Minibinder mutants against cytochrome P450 2J2

The target was cytochrome P450 2J2 from Eleutherodactylus coqui.

Target sequence: MGKKSLEERVTEEAQFLCSEFKSQKDQFNPQFFINNAVANVICSIAFGDRFEYDDAKFQRLLRLFDAALKAESGILAQIINEIPFLAKIPWLIDRVMQPEYELIAFLKEMVSEHQKTWNPNYIRDFIDAYLVEMEKVKEDPSSSFNEANLLMTTYDLFGAGSETTNTTLRWALLYMILYPDVQCEY

Starting binder: MKLEELLRKIFRKVASSLSSDDDEEDSPFFGGFFSIAFRFIKEIYRELFADPEYAEKFRKKILA

Predicted structure:
């Protein structure tokens, strides 16, 4: 009944990913499966558990996150940054920010579920650990440990962790495909 | 070539290109995400690339 370490969670997810690669009968692009596997490790870190790759909630999370990243780097966001007057137009800002609003709502729901089952003596994941720190300093309004920062930090964890790891895995896989002389011990 | 050294070079380059920060190795997340990436790649290598005969079959499956 013991809890899994981060290393065990990563190894388990990597085995799921390799099983998916092995099950492909025809030529395929591995990026979809790599993206799912990396996101799942981050879900395990942040939310305590992985999702099945075909889980509708999981796929919605991935779509929302991708849309939020594209919205932040998109042409509309850049135009608003150059012409601040446009930021006063509510329907324009709402259209640009819609994916981020939905993603934040998703994260709020996960935090709320954690708050209902939270036990400060048994830390399941990143959200639990953050809630412990928030409790320690809830009487200090100058503290950086608050719900808004929890949501932003969790959002950044997905952004920084997912994109960097995804890109690294894609390049490493490409190198192993192109260069048969690459070797790993064990 | 050692896979770990290759991965570390790739990860360092990727992290620097995704951030304008000059101290990406000092980031609180750098070591953790590298460990995740390395363990993924180590498992992928063991399952798909360690046997040269199977690795060749797998390479043909990925892309022409």

All structures and binding outcomes described here were computed, and none was measured.

The short version for K9→L/A64→L was better predicted binding. Binder A64 had only grazed target Q27, whereas L64 packed against target P30, L174 and I177. Position 9 made no lasting contact as either residue, so the gain plausibly came from leucine covering that nonpolar patch, though the mutations were not tested separately. This mutant became the current lead.

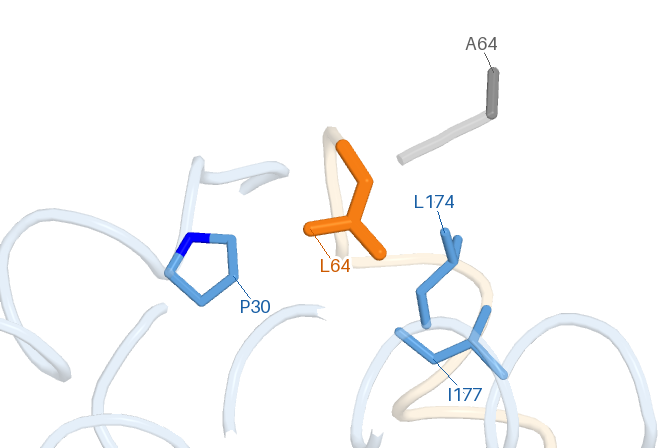
A64→L near target P30, L174 and I177, with the old binder laid onto the new pose (old side chain gray, new one orange, target residues blue). Only one of the repeated predictions is pictured each time, with dashes for its possible hydrogen bonds; the text counts only contacts that most of the models share.

The binder with K42→R/K61→W was predicted to bind less avidly than the current lead. Binder R42 gained a contact with target C184. Binder W61 still lay against target Q24 and F28, but lost the lysine's hydrogen bonds to the backbones of F21 and Q24, along with a backbone-to-backbone bond to F28. Those bonds may have mattered more than added bulk, since tryptophan cannot mimic a flexible, amine-tipped side chain.

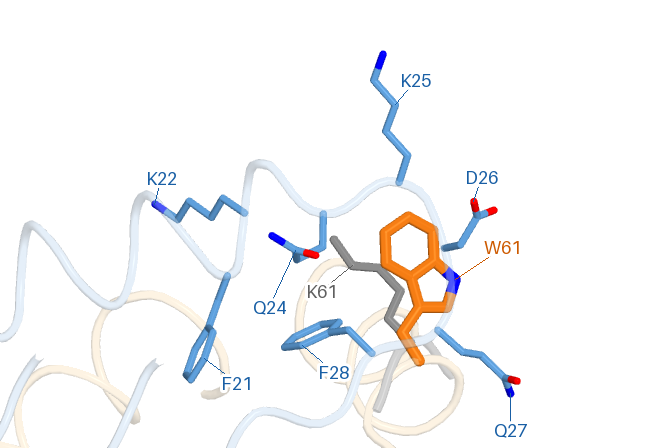
K61→W beside target F21, Q24 and F28.

V14→A/L18→F/R39→L amounted to a neutral change for predicted binding, and the current lead stayed. Binder A14 and F18 each lost target T164, keeping T167 and E163 respectively. Binder L39 gave up the salt bridge to target E7 but packed against E7 and V10. These peripheral contacts seemed to allow some variation.

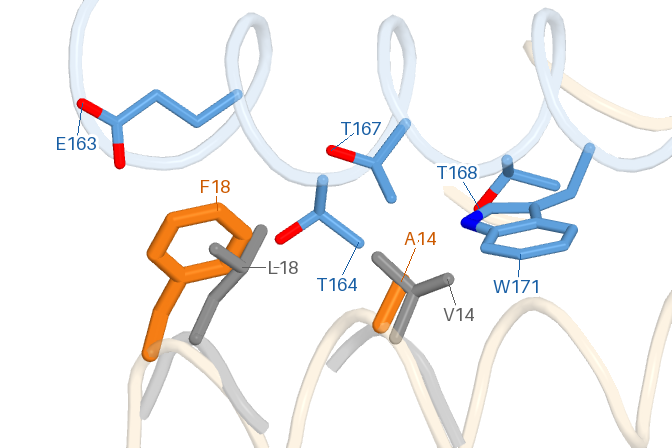
V14→A and L18→F near target E163, T164, T167 and T168.

For A15→L/F40→D/L48→W, the prediction was far worse binding, with no reliable placement on the target. Binder F40 had filled a largely hydrophobic pocket that included target V10, A14, L17, A37, V38, V41 and L169, where a short, charged aspartate would be costly to bury. That was the likeliest cause, but tryptophan could also have crowded binder L48's site at target C18, F21 and K22. Binder A15 had only skimmed target T164.

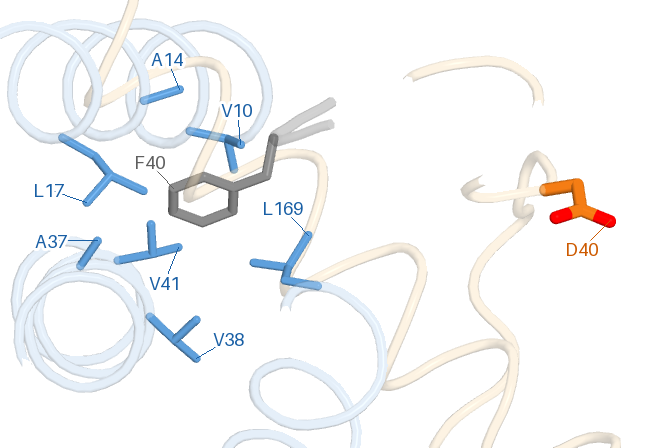
F40→D laid onto the earlier design's pose, among target V10, L17, V38, V41 and L169.

The K2→R/E47→I/L63→Q mutant was expected to bind about as avidly as the current lead and was not kept. Binder R2 formed a salt bridge with target E185, while I47 lost the one to target K22 and packed against Q15 and C18. Binder Q63 shed the leucine's packing on target Q27 and F28 but held the backbone hydrogen bond to F28. Gains and losses may have cancelled.

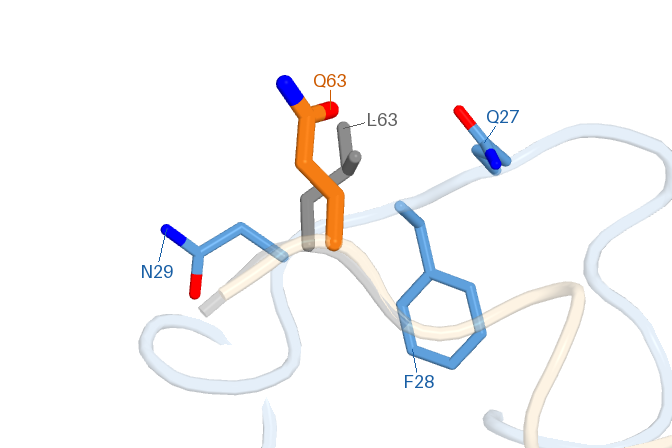
L63→Q beside target Q27, F28 and N29.

Y54→A/R59→E came out as neutral for modelled binding, leaving the current lead in place. Binder Y54 had hardly reached target K22, so alanine had little to lose. Binder E59 still touched target I177, without the arginine's packing on P180 or its hydrogen bonds to the M176 and I177 backbones. Those bonds appeared dispensable, though new contacts elsewhere, such as binder F58 with target L173, may have compensated.

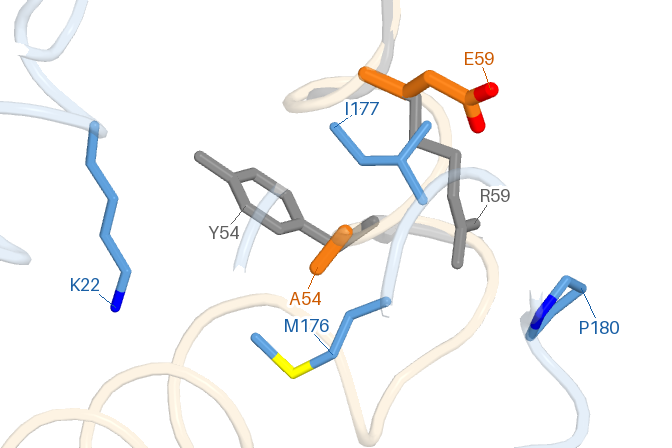
R59→E and Y54→A near target K22, M176, I177 and P180.

In short, L18→F/I36→P/L48→E made predicted binding much worse, and no dependable complex emerged. Binder I36 had packed against target L6, V10 and V41, and proline there could disrupt the binder's second helix. Glutamate at 48 put a charge where leucine had covered target C18 and F21. L18→F had been tolerated in an earlier mutant, which made the other two the stronger suspects.

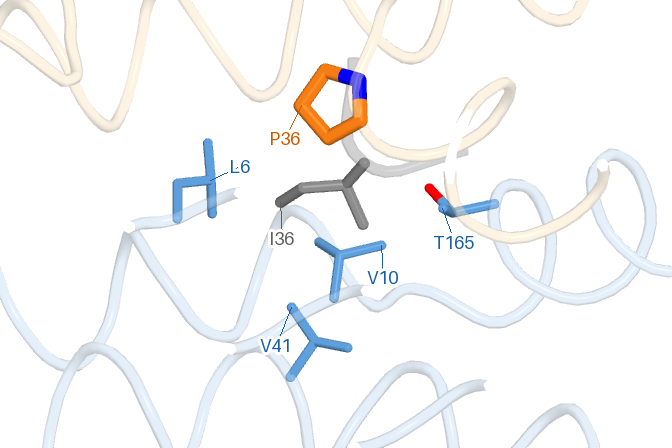
I36→P near target L6, V10 and V41.

With F29→W/F33→D/K60→F, the binder was predicted to hold the target less avidly than the current lead. Binder F29 had just brushed target A160, while W29 reached V38, V41, I42, G161 and T165. However, binder D33 lost the phenylalanine's packing on target L157, A160 and G161, and binder I36 and F40 lost target V41 and V38 respectively. The tryptophan may have displaced useful packing as it added its own. Position 60 kept its backbone hydrogen bond to target Q27.

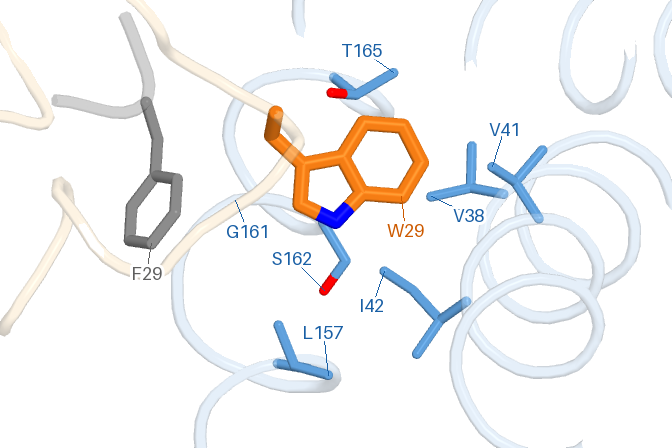
F29→W near target V38, V41, I42, G161 and T165, with the old binder laid onto the new pose.

R39→Q/E43→V counted as neutral for predicted binding and was not carried forward. Binder Q39 exchanged the salt bridge with target E7 for packing there and a hydrogen bond to T11. Binder V43 kept target T11 and A14 and added Q15. Neither charge seemed essential along this edge of the interface.

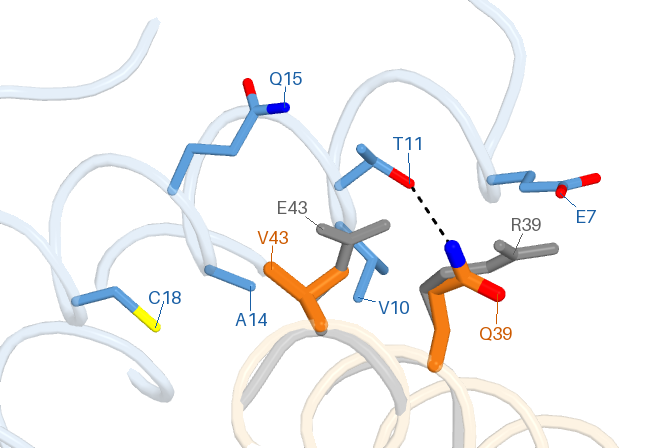
E43→V and R39→Q along target E7, V10, T11, A14 and Q15.

The summary for E43→R/F49→Y/F58→M was worse computed binding. Binder R43 moved from target T11 toward Q15, Y49 still met target L173, M176 and I177, and M58 still met target F21 and F28. Such similar contacts did not explain the decline well. A hydroxyl in a nonpolar site or the loss of aromatic packing could have contributed, as could the backbone hydrogen bonds that binder R59 and K61 lost to target M176 and F21.

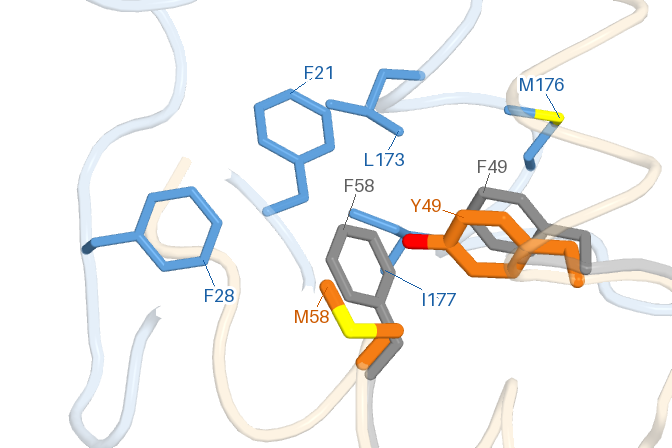
F49→Y and F58→M near target F21, F28, L173, M176 and I177.

The binder carrying L3→K/R39→K/E47→K was expected to bind far less avidly than the current lead, and its pose shifted. Binder K3 lost the leucine's contact with target C184, and binder L7 and F11 came away from target T168. Binder K39 and K47 lost the salt bridges to target E7 and K22. Each bridge had been given up before without a net cost, so likelier causes were the loss of a hydrophobic anchor at 3 or a new positive charge near target K22.

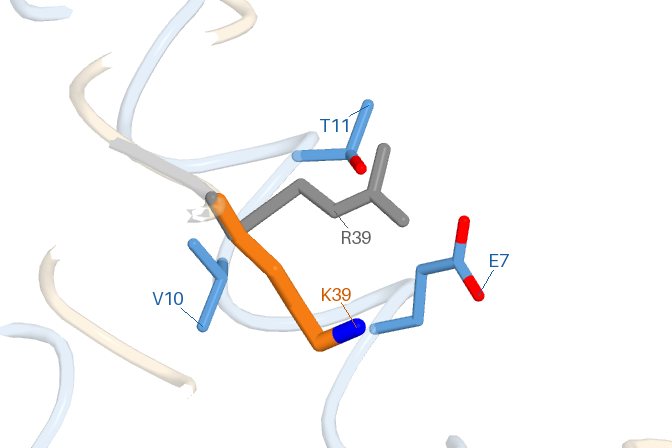
R39→K beside target E7, V10 and T11.

I10→A/I41→V/L63→N was an upgrade to predicted binding and became the current lead. All three residues lost contacts: binder A10 let go of target T168 while keeping W171, A172 and Y175, binder V41 retained only target M176, and N63 kept just the backbone hydrogen bond to target F28. Elsewhere, binder M1 reached target Y179, K2 formed a salt bridge with target E185, and binder L6 met target A172. Smaller side chains may have let the first helix settle differently, but no single mutation could be credited.

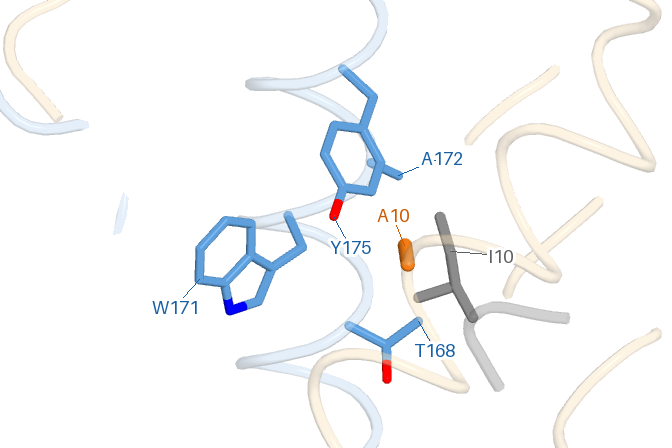
I10→A facing target T168, W171, A172 and Y175.

The upshot of L9→H/R46→S/F58→E was a predicted drop in binding. Binder L9, which by now packed against target Y175, lost that contact as histidine. Binder F58 had nestled against target F21 and F28, whereas E58 only grazed F21 and K22, a carboxylate being a poor partner for aromatic faces. Binder S46 picked up target Y186, apparently too little to offset the lost hydrophobic packing.

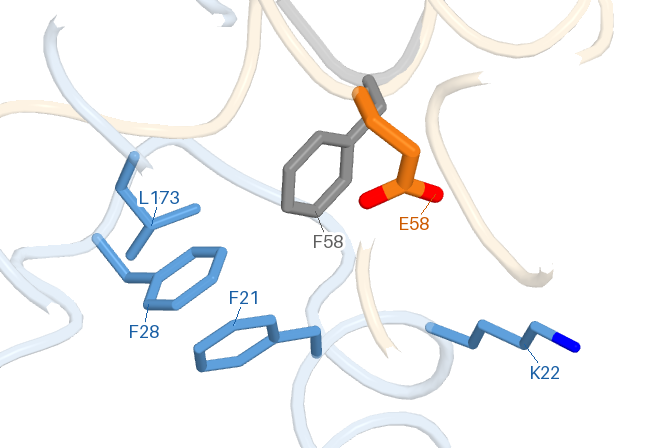
F58→E near target F21, K22, F28 and L173.

The L6→F/I36→W/F58→M mutant was modelled as binding less avidly than the current lead. Binder L6 had fitted among target A172, Y175, M176 and V182, but F6 met only W171 and Y175, and binder M1 lost target Y179 and Q183. Binder W36 traded target V10 for V41 and T165, while M58 lost target F28. The larger rings may have fitted poorly, and F58→M had again appeared in a mutant predicted to bind less well, though never alone.

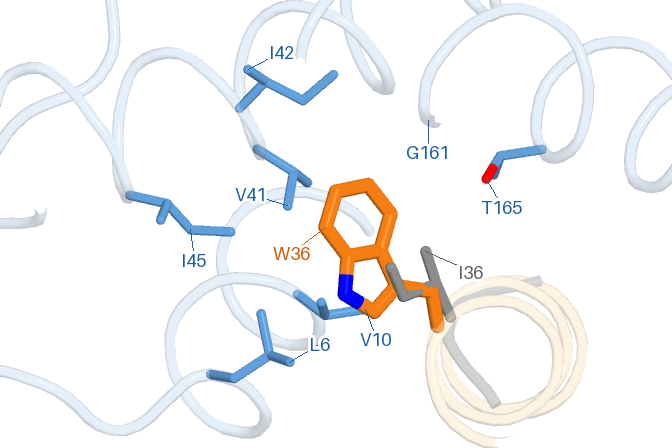
I36→W among target L6, V10, V41 and T165.

A37→I/E47→P/L48→A was a large downgrade to predicted binding and gave no trustworthy pose. Binder A37 had lightly touched target L169, perhaps with little room for isoleucine. Proline at 47 removed the side chain that paired with target K22 and could have bent the helix, while alanine at 48 was probably too short to cover target C18, F21 and K22. Any of these could have been responsible.

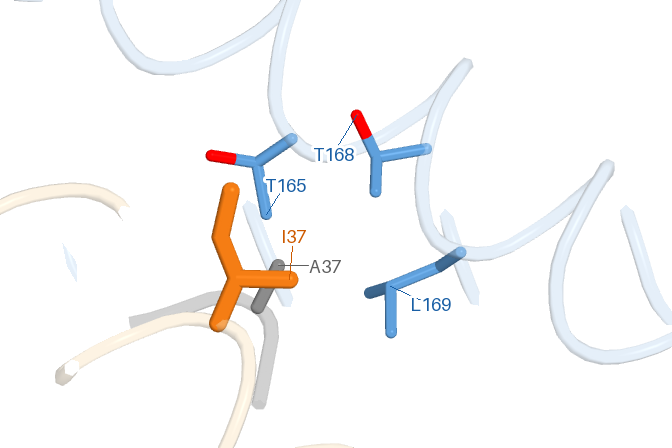
A37→I near target T165, T168 and L169.

Put briefly, L6→D/E43→F/R59→F meant far worse modelled binding, again without a credible complex. Aspartate placed a charge in binder L6's hydrophobic site at target A172, Y175, M176 and V182, the most plausible problem. Binder E43 had touched target A14 and R59 had hydrogen-bonded to the backbone of target I177. Both positions had tolerated replacement before, though not by an aromatic ring.

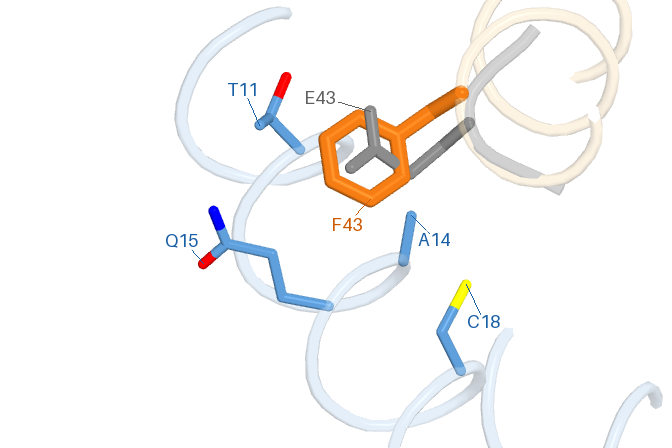
E43→F near target T11, A14, Q15 and C18.

The binder with K13→R/V14→A/S17→E was predicted to bind more avidly and became the current lead. Binder S17 had made no stable contact, but E17 formed a salt bridge with target R170 and a hydrogen bond to W171. Binder R13 stayed on target W171, binder A14 kept target T167 and T168, and L18 regained target E163 and T164. The glutamate's reach and complementary charge offered the clearest explanation, although it was not tested alone.

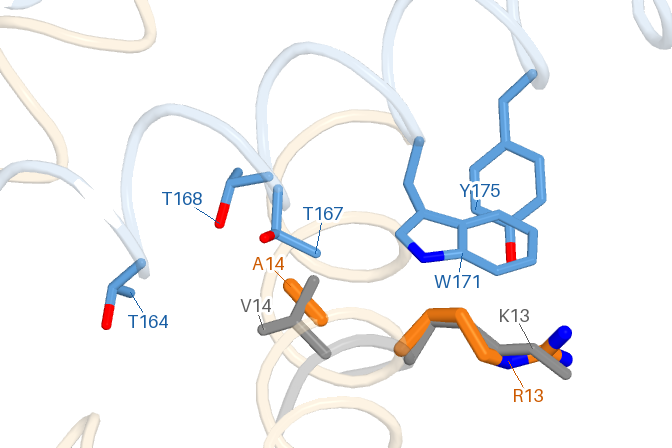
V14→A and K13→R near target T164, T167, T168, W171 and Y175.

L3→S/E4→R/A14→W amounted to a steep downgrade in predicted binding, with the binder moving to a different pose. Binder L3 had packed against target M176, V182 and C184 and made a backbone hydrogen bond with Q183. Instead, S3 hydrogen-bonded to target D156, which the previously uninvolved position 4 now grazed. Binder W14 left target T167 and T168 for I45 and F126. Tryptophan was probably too large for a site that had suited valine and alanine, and serine probably too small and polar to anchor the N-terminus.

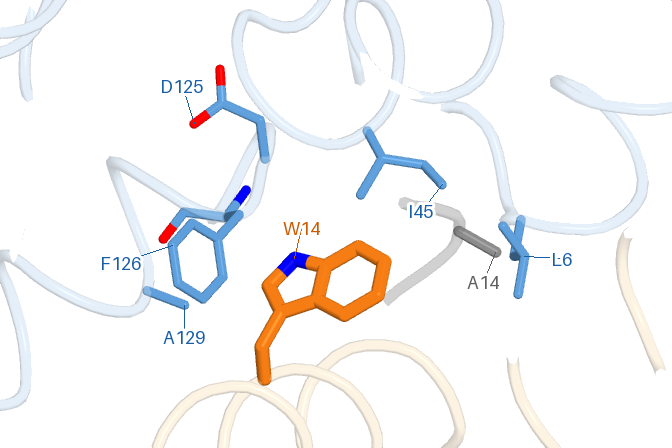
A14→W near target I45 and F126, with the old binder laid onto the new pose.

The best design overall combined K9→L/A64→L, I10→A/I41→V/L63→N and K13→R/V14→A/S17→E. It was predicted to bind far better than the starting binder, with a confidently modelled interface.

Final binder: MKLEELLRLAFRRAASELSSDDDEEDSPFFGGFFSIAFRFVKEIYRELFADPEYAEKFRKKINL

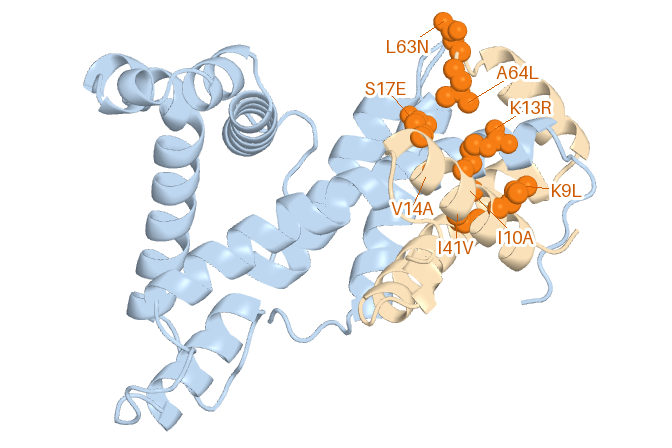
The whole final complex, with the target pale blue, the binder pale orange and the side chains that differ from the start as orange spheres.

The predictions favored a mostly hydrophobic interface, although mutations always came in groups and the role of each position remained an inference. Binder F40 filled the pocket around target V10, L17, V41 and L169, with I36 alongside. Leucines at binder 3 and 6 covered target M176 and V182, L9 met target Y175, and L48 covered target C18 and F21. Phenylalanines at binder 49 and 58 suited the target's L173/M176/I177 patch and F21/F28 pair respectively, and L64 extended the packing to target P30 and L174.

The models also favored small side chains at binder 10, 14 and 41, facing the target helix that runs from T167 to M176. Useful polar partners appeared to be a glutamate at binder 17 for target R170 and W171, and a lysine at 61 for the target backbone around Q24. Binder 39, 43, 47, 59 and 63 accepted some variation. The changes to avoid, on these predictions, were charged or polar residues at the hydrophobic anchors, prolines within the second helix, and larger aromatic rings at binder 6, 14, 36 and 48.